Mutating a nanobody against a Paenibacillaceae transcriptional regulator

The target was a transcriptional regulator from the bacterial family Paenibacillaceae, or possibly one domain of it. The site combined a helix and neighboring loops near the start of its chain with a loop at the far end.

Target sequence: MLKKGLSYSVVTFLRSIWFPVIGNFNDLHPEYEVRDFNNRYRYLDLAYMPGGAKGCIEIHDYRSHARDIEVERFKDLCMKQALLVLDDWSFLPIAYLSIRDDPGVCKQLVLSFVGKFLSIDIASGLNWAEKETIRFSSRLMRTFEARELSAHLSLSEHRTRVILRSLVAKNILVVASGKQRYRTYRLNDKNLTGATAINQSKMPPLNF

Starting nanobody: EVQLVESGGGLVQAGGSLRLSCVASGITLDDRFLAWYRQPPGNERDWVATIDGDYTKYADSVKGRFTVSRDNAKNTLYLQMNSLEPEDTATYYCWDLNYNIWGQGTLVTVSS

Co-folded model of the target and the binder:
Amino acid sequence: MLKKGLSYSVVTFLRSIWFPVIGNFNDLHPEYEVRDFNNRYRYLDLAYMPGGAKGCIEIHDYRSHARDIEVERFKDLCMKQALLVLDDWSFLPIAYLSIRDDPGVCKQLVLSFVGKFLSIDIASGLNWAEKETIRFSSRLMRTFEARELSAHLSLSEHRTRVILRSLVAKNILVVASGKQRYRTYRLNDKNLTGATAINQSKMPPLNF
Amino acid sequence: EVQLVESGGGLVQAGGSLRLSCVASGITLDDRFLAWYRQPPGNERDWVATIDGDYTKYADSVKGRFTVSRDNAKNTLYLQMNSLEPEDTATYYCWDLNYNIWGQGTLVTVSS
């Protein structure tokens, strides 16, 4: 069967938002097939499935056409979201116009969304504080000091530095800059791709 | 029909050079997100290089040795591979984001 190409909205999102932030398309599945309540097929714009997780990204393009079309699209959107929620999918809706008008916000949303799933794959065997550190790091989009994490975790700076050393030793975080107590940290760039702690270039993005 | 056809592979000695071509039909390659991947024997496909407009990015293993480029007039994507190493032995594929399609691949064998 010949491919008909991805929608313009999805391509724009991938080129302008996803790739600049993540650097690859690993674990993304376009037009991912799910079943509705009538056992008929529905297709997600993108499924993000690191380690079998269920993440859905939908790019919503608003049109100011006939009102009846708007109503039916709204009903269908609500039904799709209900199916996803009931089947334990995490759902990230992105308005197409936000890609144009607020690309920085869209990039932050993508980082936060991916961060939800990093704790599932790379956090296997990690304690609660280590998992939360990964989530905190993925949401910031910048480097951070131990003091900031200490405040977030409500732990002493000493205990926080133990956590940071553990995650650096596991190659999950890297030291970004600074000296001893002013040292800054960030997620290892390889972990931003949804990959394991090993730096791997995966199969062709957007399989089948 | 949309197709990508890779060519230019072959046997080359370590330290040598090759230029791979990927000719598109059914689409134009201008203003597209394009990439090269490679599949070493018995292994998974690995990303090699990306081009999108003026933006290029390379895998660490090929930085400084490989150059991706595009000739819109010939509707062709290129991969210039210099200072080839036996580890570069693989089937090379071009890829188009918009259609999420691959070519058939072209085999590059680098002997020592």

The structures and binding effects described here were all model predictions, and experiments might show something different. Residues are numbered sequentially along each chain, without an antibody numbering scheme.

The target's helical region offered a positive charge, Arg15, among the hydrophobic Val11, Leu14 and Phe19, with Phe25 on a nearby loop. All three of the nanobody's binding loops, CDR1 to CDR3, reached this surface. In each round, a script mutated the best nanobody so far, called the parent.

Round 1 put tyrosine in place of Arg32, a CDR1 residue that only grazed target Arg15. The mutation was computed to be strongly unfavorable. No reliable binding pose emerged, and so slight an original contact did not explain the loss.

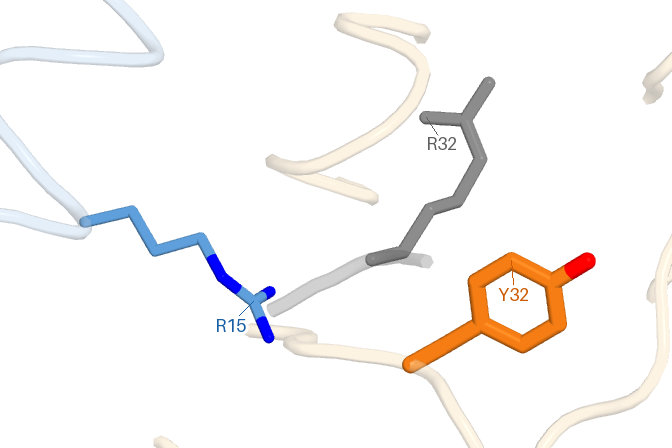
Tyrosine in place of Arg32 near target Arg15, with the old side chain gray, the new one orange and target residues blue. Only one of the repeated predictions is pictured each time, with dashes for its possible hydrogen bonds; the discussion ignores those that don't recur across predictions.

Round 2 tried serine in place of Asp52, which formed a salt bridge from CDR2 to target Arg15. The modelled interface deteriorated sharply, leaving the nanobody's position uncertain. Serine is short and neutral, so the likely cost was the lost pairing of opposite charges.

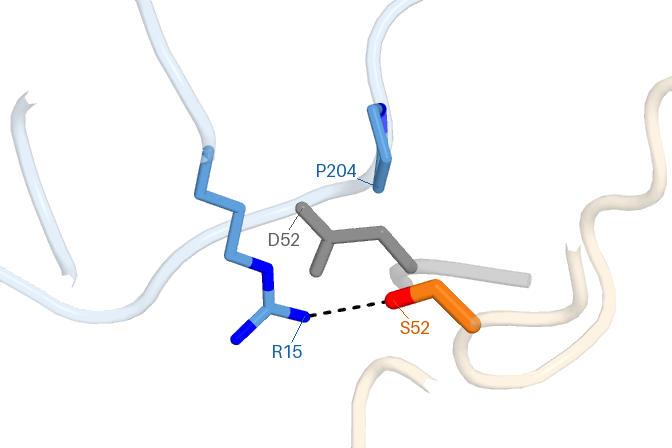
Serine in place of Asp52, with target Arg15 and Pro204.

Round 3 combined glutamate in place of Asp31 with asparagine in place of Leu97. In CDR1, Asp31 held target Arg15 through a salt bridge and a backbone hydrogen bond, while Leu97 in CDR3 lay against target Leu14, Arg15 and Phe25. The pair was far inferior by the score and gave no dependable complex. A longer acid may have misplaced the charge, or a polar amide may have suited the greasy patch poorly, but the two effects could not be separated.

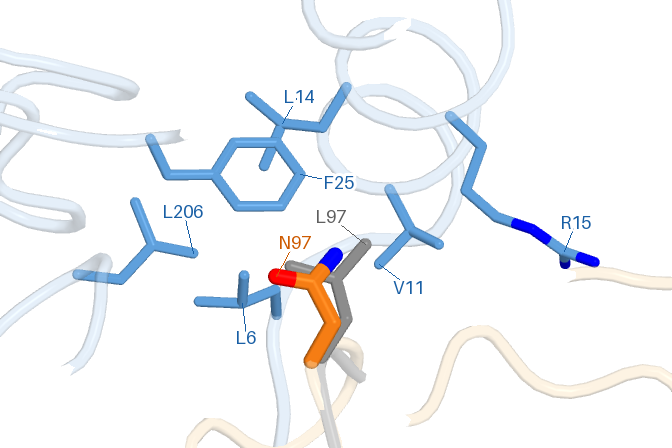
Asparagine in place of Leu97, overlaid on the parent's pose beside target Leu14, Arg15 and Phe25.

Round 4 made two CDR3 mutations, isoleucine in place of Trp95 and aspartate in place of Tyr99. The tryptophan had rested on target Phe25, and the tyrosine on target Lys4 and Gly5. Together they were computed to be highly unfavorable, with no trustworthy pose. Removing two aromatic side chains probably cost packing surface, though either mutation could have been responsible.

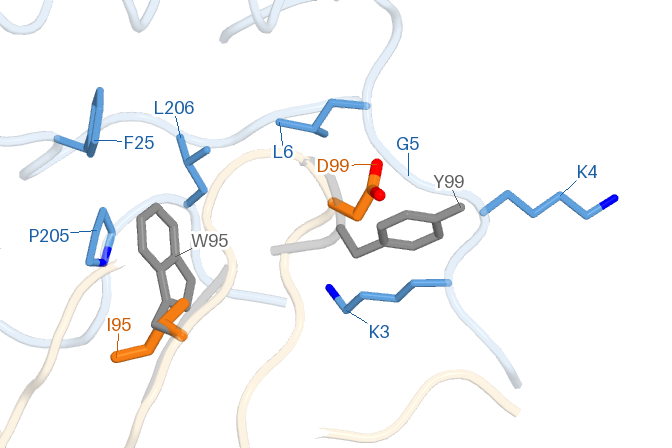
Isoleucine in place of Trp95 and aspartate in place of Tyr99, overlaid on the parent's pose with target Lys4, Gly5 and Phe25.

Round 5 introduced lysine in place of Asn100, a CDR3 residue that touched target Leu206 and hydrogen bonded to its backbone. The variant was much inferior by the score and could not be placed reliably. A positive charge may have been unwelcome among hydrophobic residues and close to target Lys3.

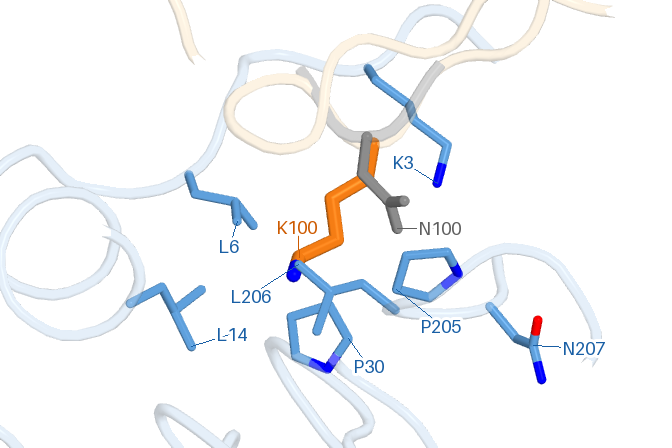
Lysine in place of Asn100, overlaid on the parent's pose with target Lys3, Leu6 and Leu206.

Round 6 put leucine in place of Thr50, which met target Phe19 from CDR2. The modelled interface improved, and this design became the parent. Leu50 kept the same partner, and its larger, wholly nonpolar side chain probably covered the aromatic ring better. Elsewhere, binder Leu97 gained a contact with target Leu206, while binder Asp46 lost one with target Ser201.

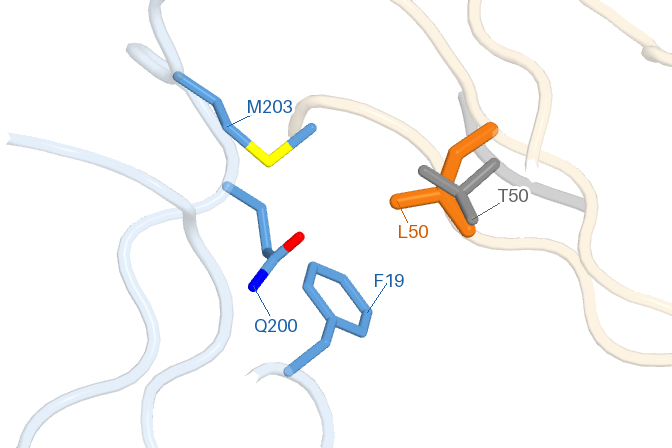
Leucine in place of Thr50, with target Phe19, Gln200 and Met203.

Round 7 tried glutamine in place of Asn100. In this parent, the asparagine made backbone hydrogen bonds with target Lys3 and Leu206 and lay against target Leu206 and Phe208. The mutation was computed to be favorable and was carried forward with Leu50. Gln100 gave up both hydrogen bonds and settled against target Leu6 and Leu206, suggesting that extra reach without a charge was worth more than those bonds. The gain came even though binder Trp47 parted from target Gln200, and binder Leu97 from target Arg15.

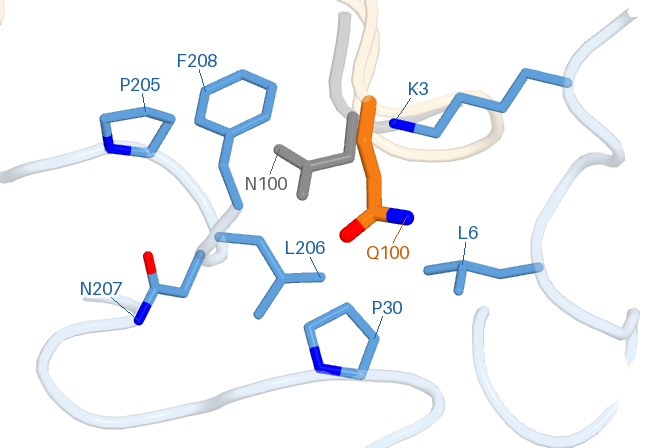
Glutamine in place of Asn100, with target Lys3, Leu6, Leu206 and Phe208.

Round 8 placed leucine at two CDR3 positions, in place of Asn98 and Gln100. Asn98 shared a backbone-to-backbone hydrogen bond with target Leu6 and touched target Val11, while Gln100 contacted target Leu6 and Leu206. The modelled interface deteriorated severely, and no convincing pose remained. Despite its hydrophobic neighbors, the loop may have needed a polar amide at one or both positions.

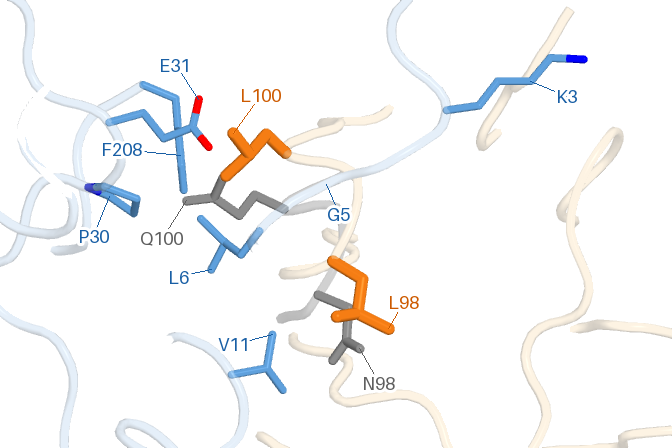
Leucine in place of both Asn98 and Gln100, with target Leu6, Val11, Pro30 and Phe208.

Round 9 tested valine in place of Lys57, a CDR2 residue that just brushed target Gly23. By the score, the variant was far inferior, and its placement was uncertain. That marginal contact offered no explanation for so large an effect.

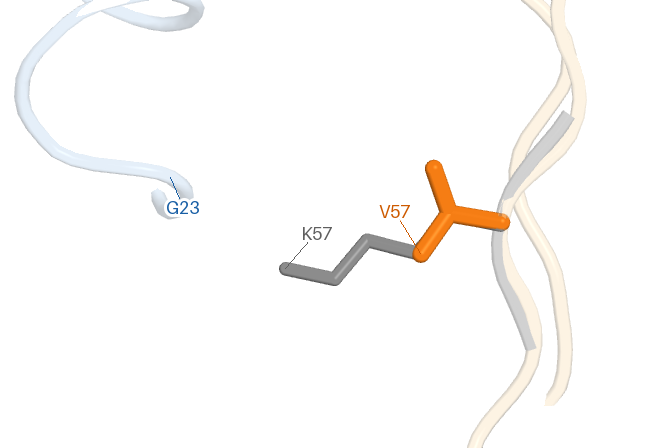
Valine in place of Lys57, overlaid on the parent's pose near target Gly23.

Round 10 put valine in place of Phe33, whose ring extended from CDR1 to target Arg15, Phe19 and Phe25. This was computed to be very unfavorable, yielding no credible complex. Valine was probably too small to span those partners, and it lacks the flat face that suits aromatic rings and arginine.

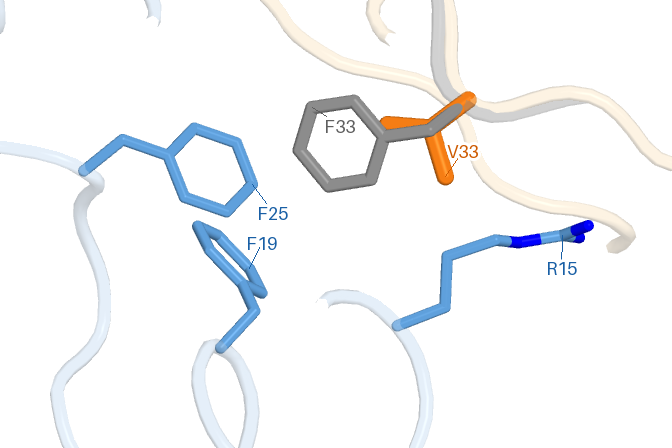
Valine in place of Phe33, overlaid on the parent's pose with target Arg15, Phe19 and Phe25.

Round 11 paired serine in place of Lys57 with tryptophan in place of Asn98. The lysine had skimmed target Gly23, and the asparagine had engaged target Leu6 and Val11. The modelled interface deteriorated greatly, with no settled pose. Bulky tryptophan may have crowded the backbone pairing with target Leu6, although the serine could also have contributed.

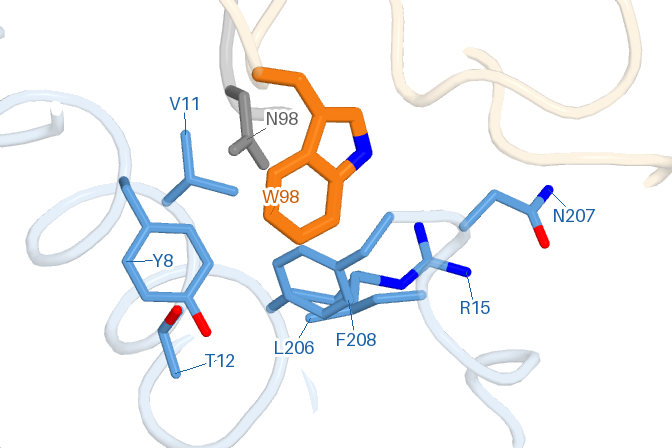
Tryptophan in place of Asn98, with target Tyr8, Val11, Thr12 and Arg15.

Round 12 paired valine in place of Lys57 with glutamine in place of Asn98, again altering the residue beside target Gly23 and the one against target Leu6 and Val11. The combination was superior by the score, and both mutations joined the parent. Val57 had no consistent target contact. Gln98 preserved the asparagine's interactions and added a hydrogen bond to the backbone of target Leu6. Binder Tyr37, Glu44 and Trp95 lost contacts with target Met203, Lys202 and Pro205, respectively.

Because valine alone had fared badly on the same parent in round 9, glutamine accounted for the difference between the two variants, plausibly through its added bond. Glutamine was not tested alone, so whether valine helped alongside it remained unknown.

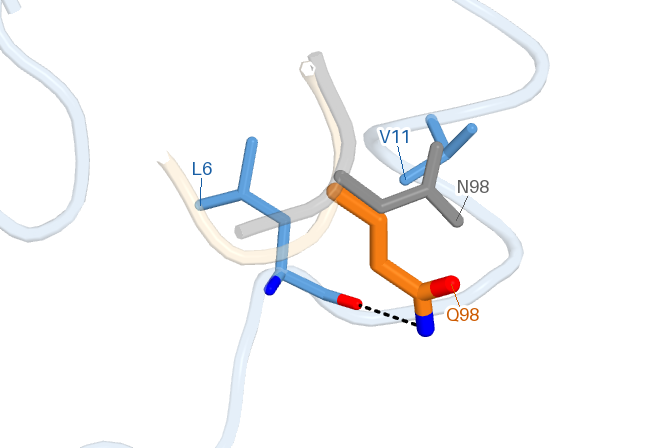
Glutamine in place of Asn98, with target Leu6 and Val11.

Round 13 introduced tyrosine in place of Asp52, the CDR2 salt-bridge partner of target Arg15. The mutation was computed to be strongly unfavorable. The nanobody adopted a different pose, with Tyr52 against target Val11. Since small serine and large tyrosine had both done poorly, the missing negative charge was the likeliest shared cause.

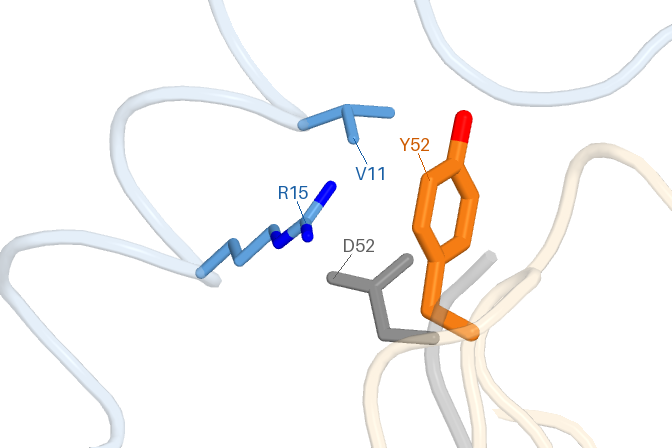
Tyrosine in place of Asp52, with the parent overlaid on the variant's pose beside target Val11 and Arg15.

Round 14 tried methionine in place of Trp95, which by then touched target Phe25, Leu206 and Phe208. The result was far inferior by the score and lacked a dependable pose. A slim, flexible chain probably could not bridge the two parts of the site as the broad indole had, a reading consistent with round 4.

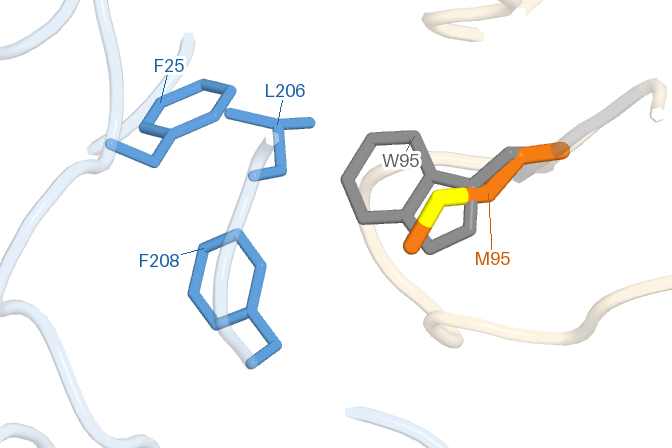
Methionine in place of Trp95, overlaid on the parent's pose with target Phe25, Leu206 and Phe208.

Round 15 put tyrosine in place of Gln98, which hydrogen bonded to target Leu6 and leaned on target Val11. The modelled interface deteriorated steeply, and new contacts could not be trusted. Taken with the leucine and tryptophan variants, which each carried a second mutation, this suggested that the position preferred a slender amide to hydrophobic bulk.

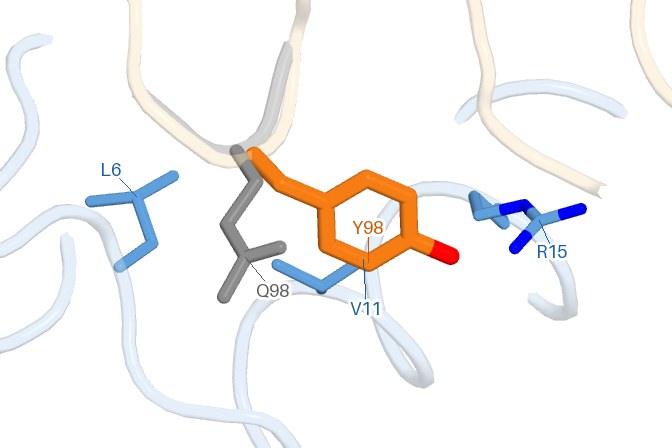
Tyrosine in place of Gln98, overlaid on the parent's pose with target Leu6, Val11 and Arg15.

Round 16 tested isoleucine in place of Leu97, then nestled among target Leu14, Phe25 and Phe208. It was computed to be highly unfavorable, with no clear binding arrangement. The two residues are isomers, so shape was the likely issue: branching next to the backbone may have disturbed the packing or the loop itself.

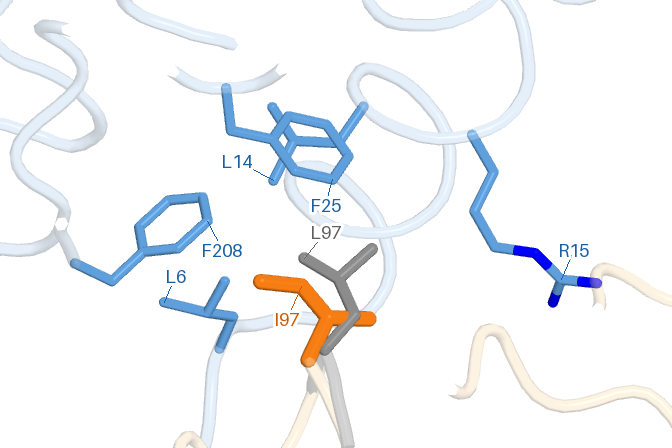
Isoleucine in place of Leu97, overlaid on the parent's pose with target Leu14, Phe25 and Phe208.

Round 17 put isoleucine in place of Phe33, still in contact with target Arg15, Phe19 and Phe25. The variant was much inferior by the score and had no reliable pose. As with valine, a branched aliphatic side chain apparently could not stand in for the ring.

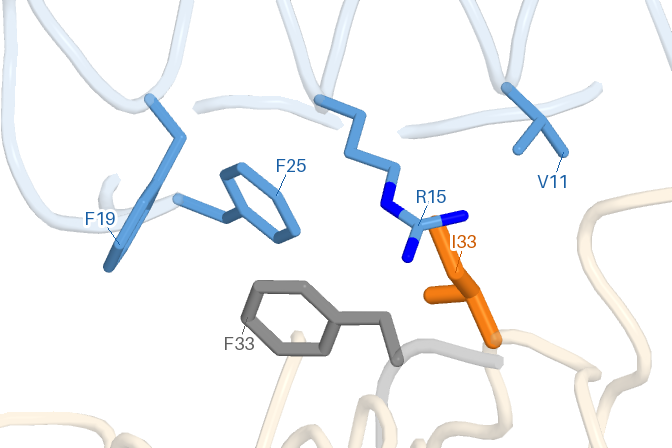
Isoleucine in place of Phe33, with target Val11, Arg15, Phe19 and Phe25.

The best design was the one from round 12, carrying Leu50, Val57, Gln98 and Gln100. It was far superior to the starting nanobody by the score, and its interface was predicted with confidence.

Final nanobody: EVQLVESGGGLVQAGGSLRLSCVASGITLDDRFLAWYRQPPGNERDWVALIDGDYTVYADSVKGRFTVSRDNAKNTLYLQMNSLEPEDTATYYCWDLQYQIWGQGTLVTVSS

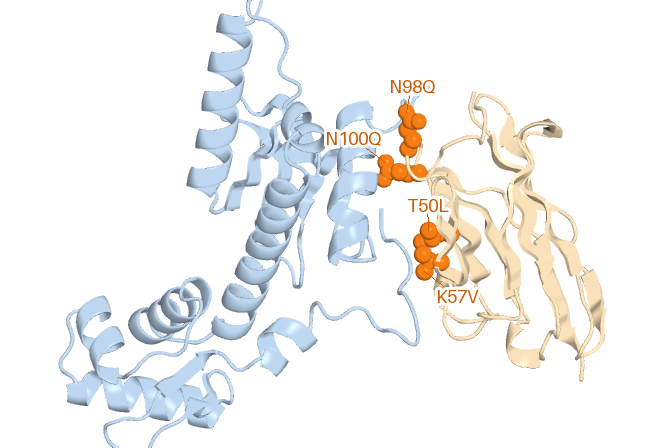
The whole final complex, with the target pale blue, the nanobody pale orange and side chains that differ from the start as orange spheres.

The predictions favored a binder that met target Arg15 with acids, Asp31 and Asp52, the evidence being clearest for Asp52. Around that charge they favored closely fitted hydrophobic groups: an aromatic Phe33 against target Phe19 and Phe25, Leu50 on target Phe19, and Trp95 and Leu97 linking target Phe25 to the terminal loop. In CDR3, glutamine was preferred at position 98, where it bonded to the backbone of target Leu6, and at position 100, where it finally lay against target Leu6, Pro30 and Phe208.

They argued against removing the binder's charge at position 52, replacing the rings at 33 or 95, changing the branching at 97, or putting a large aromatic at 98 or lysine at 100. Even the lightly engaged positions 32 and 57 were sensitive, and Val57 was computed to be acceptable only alongside Gln98.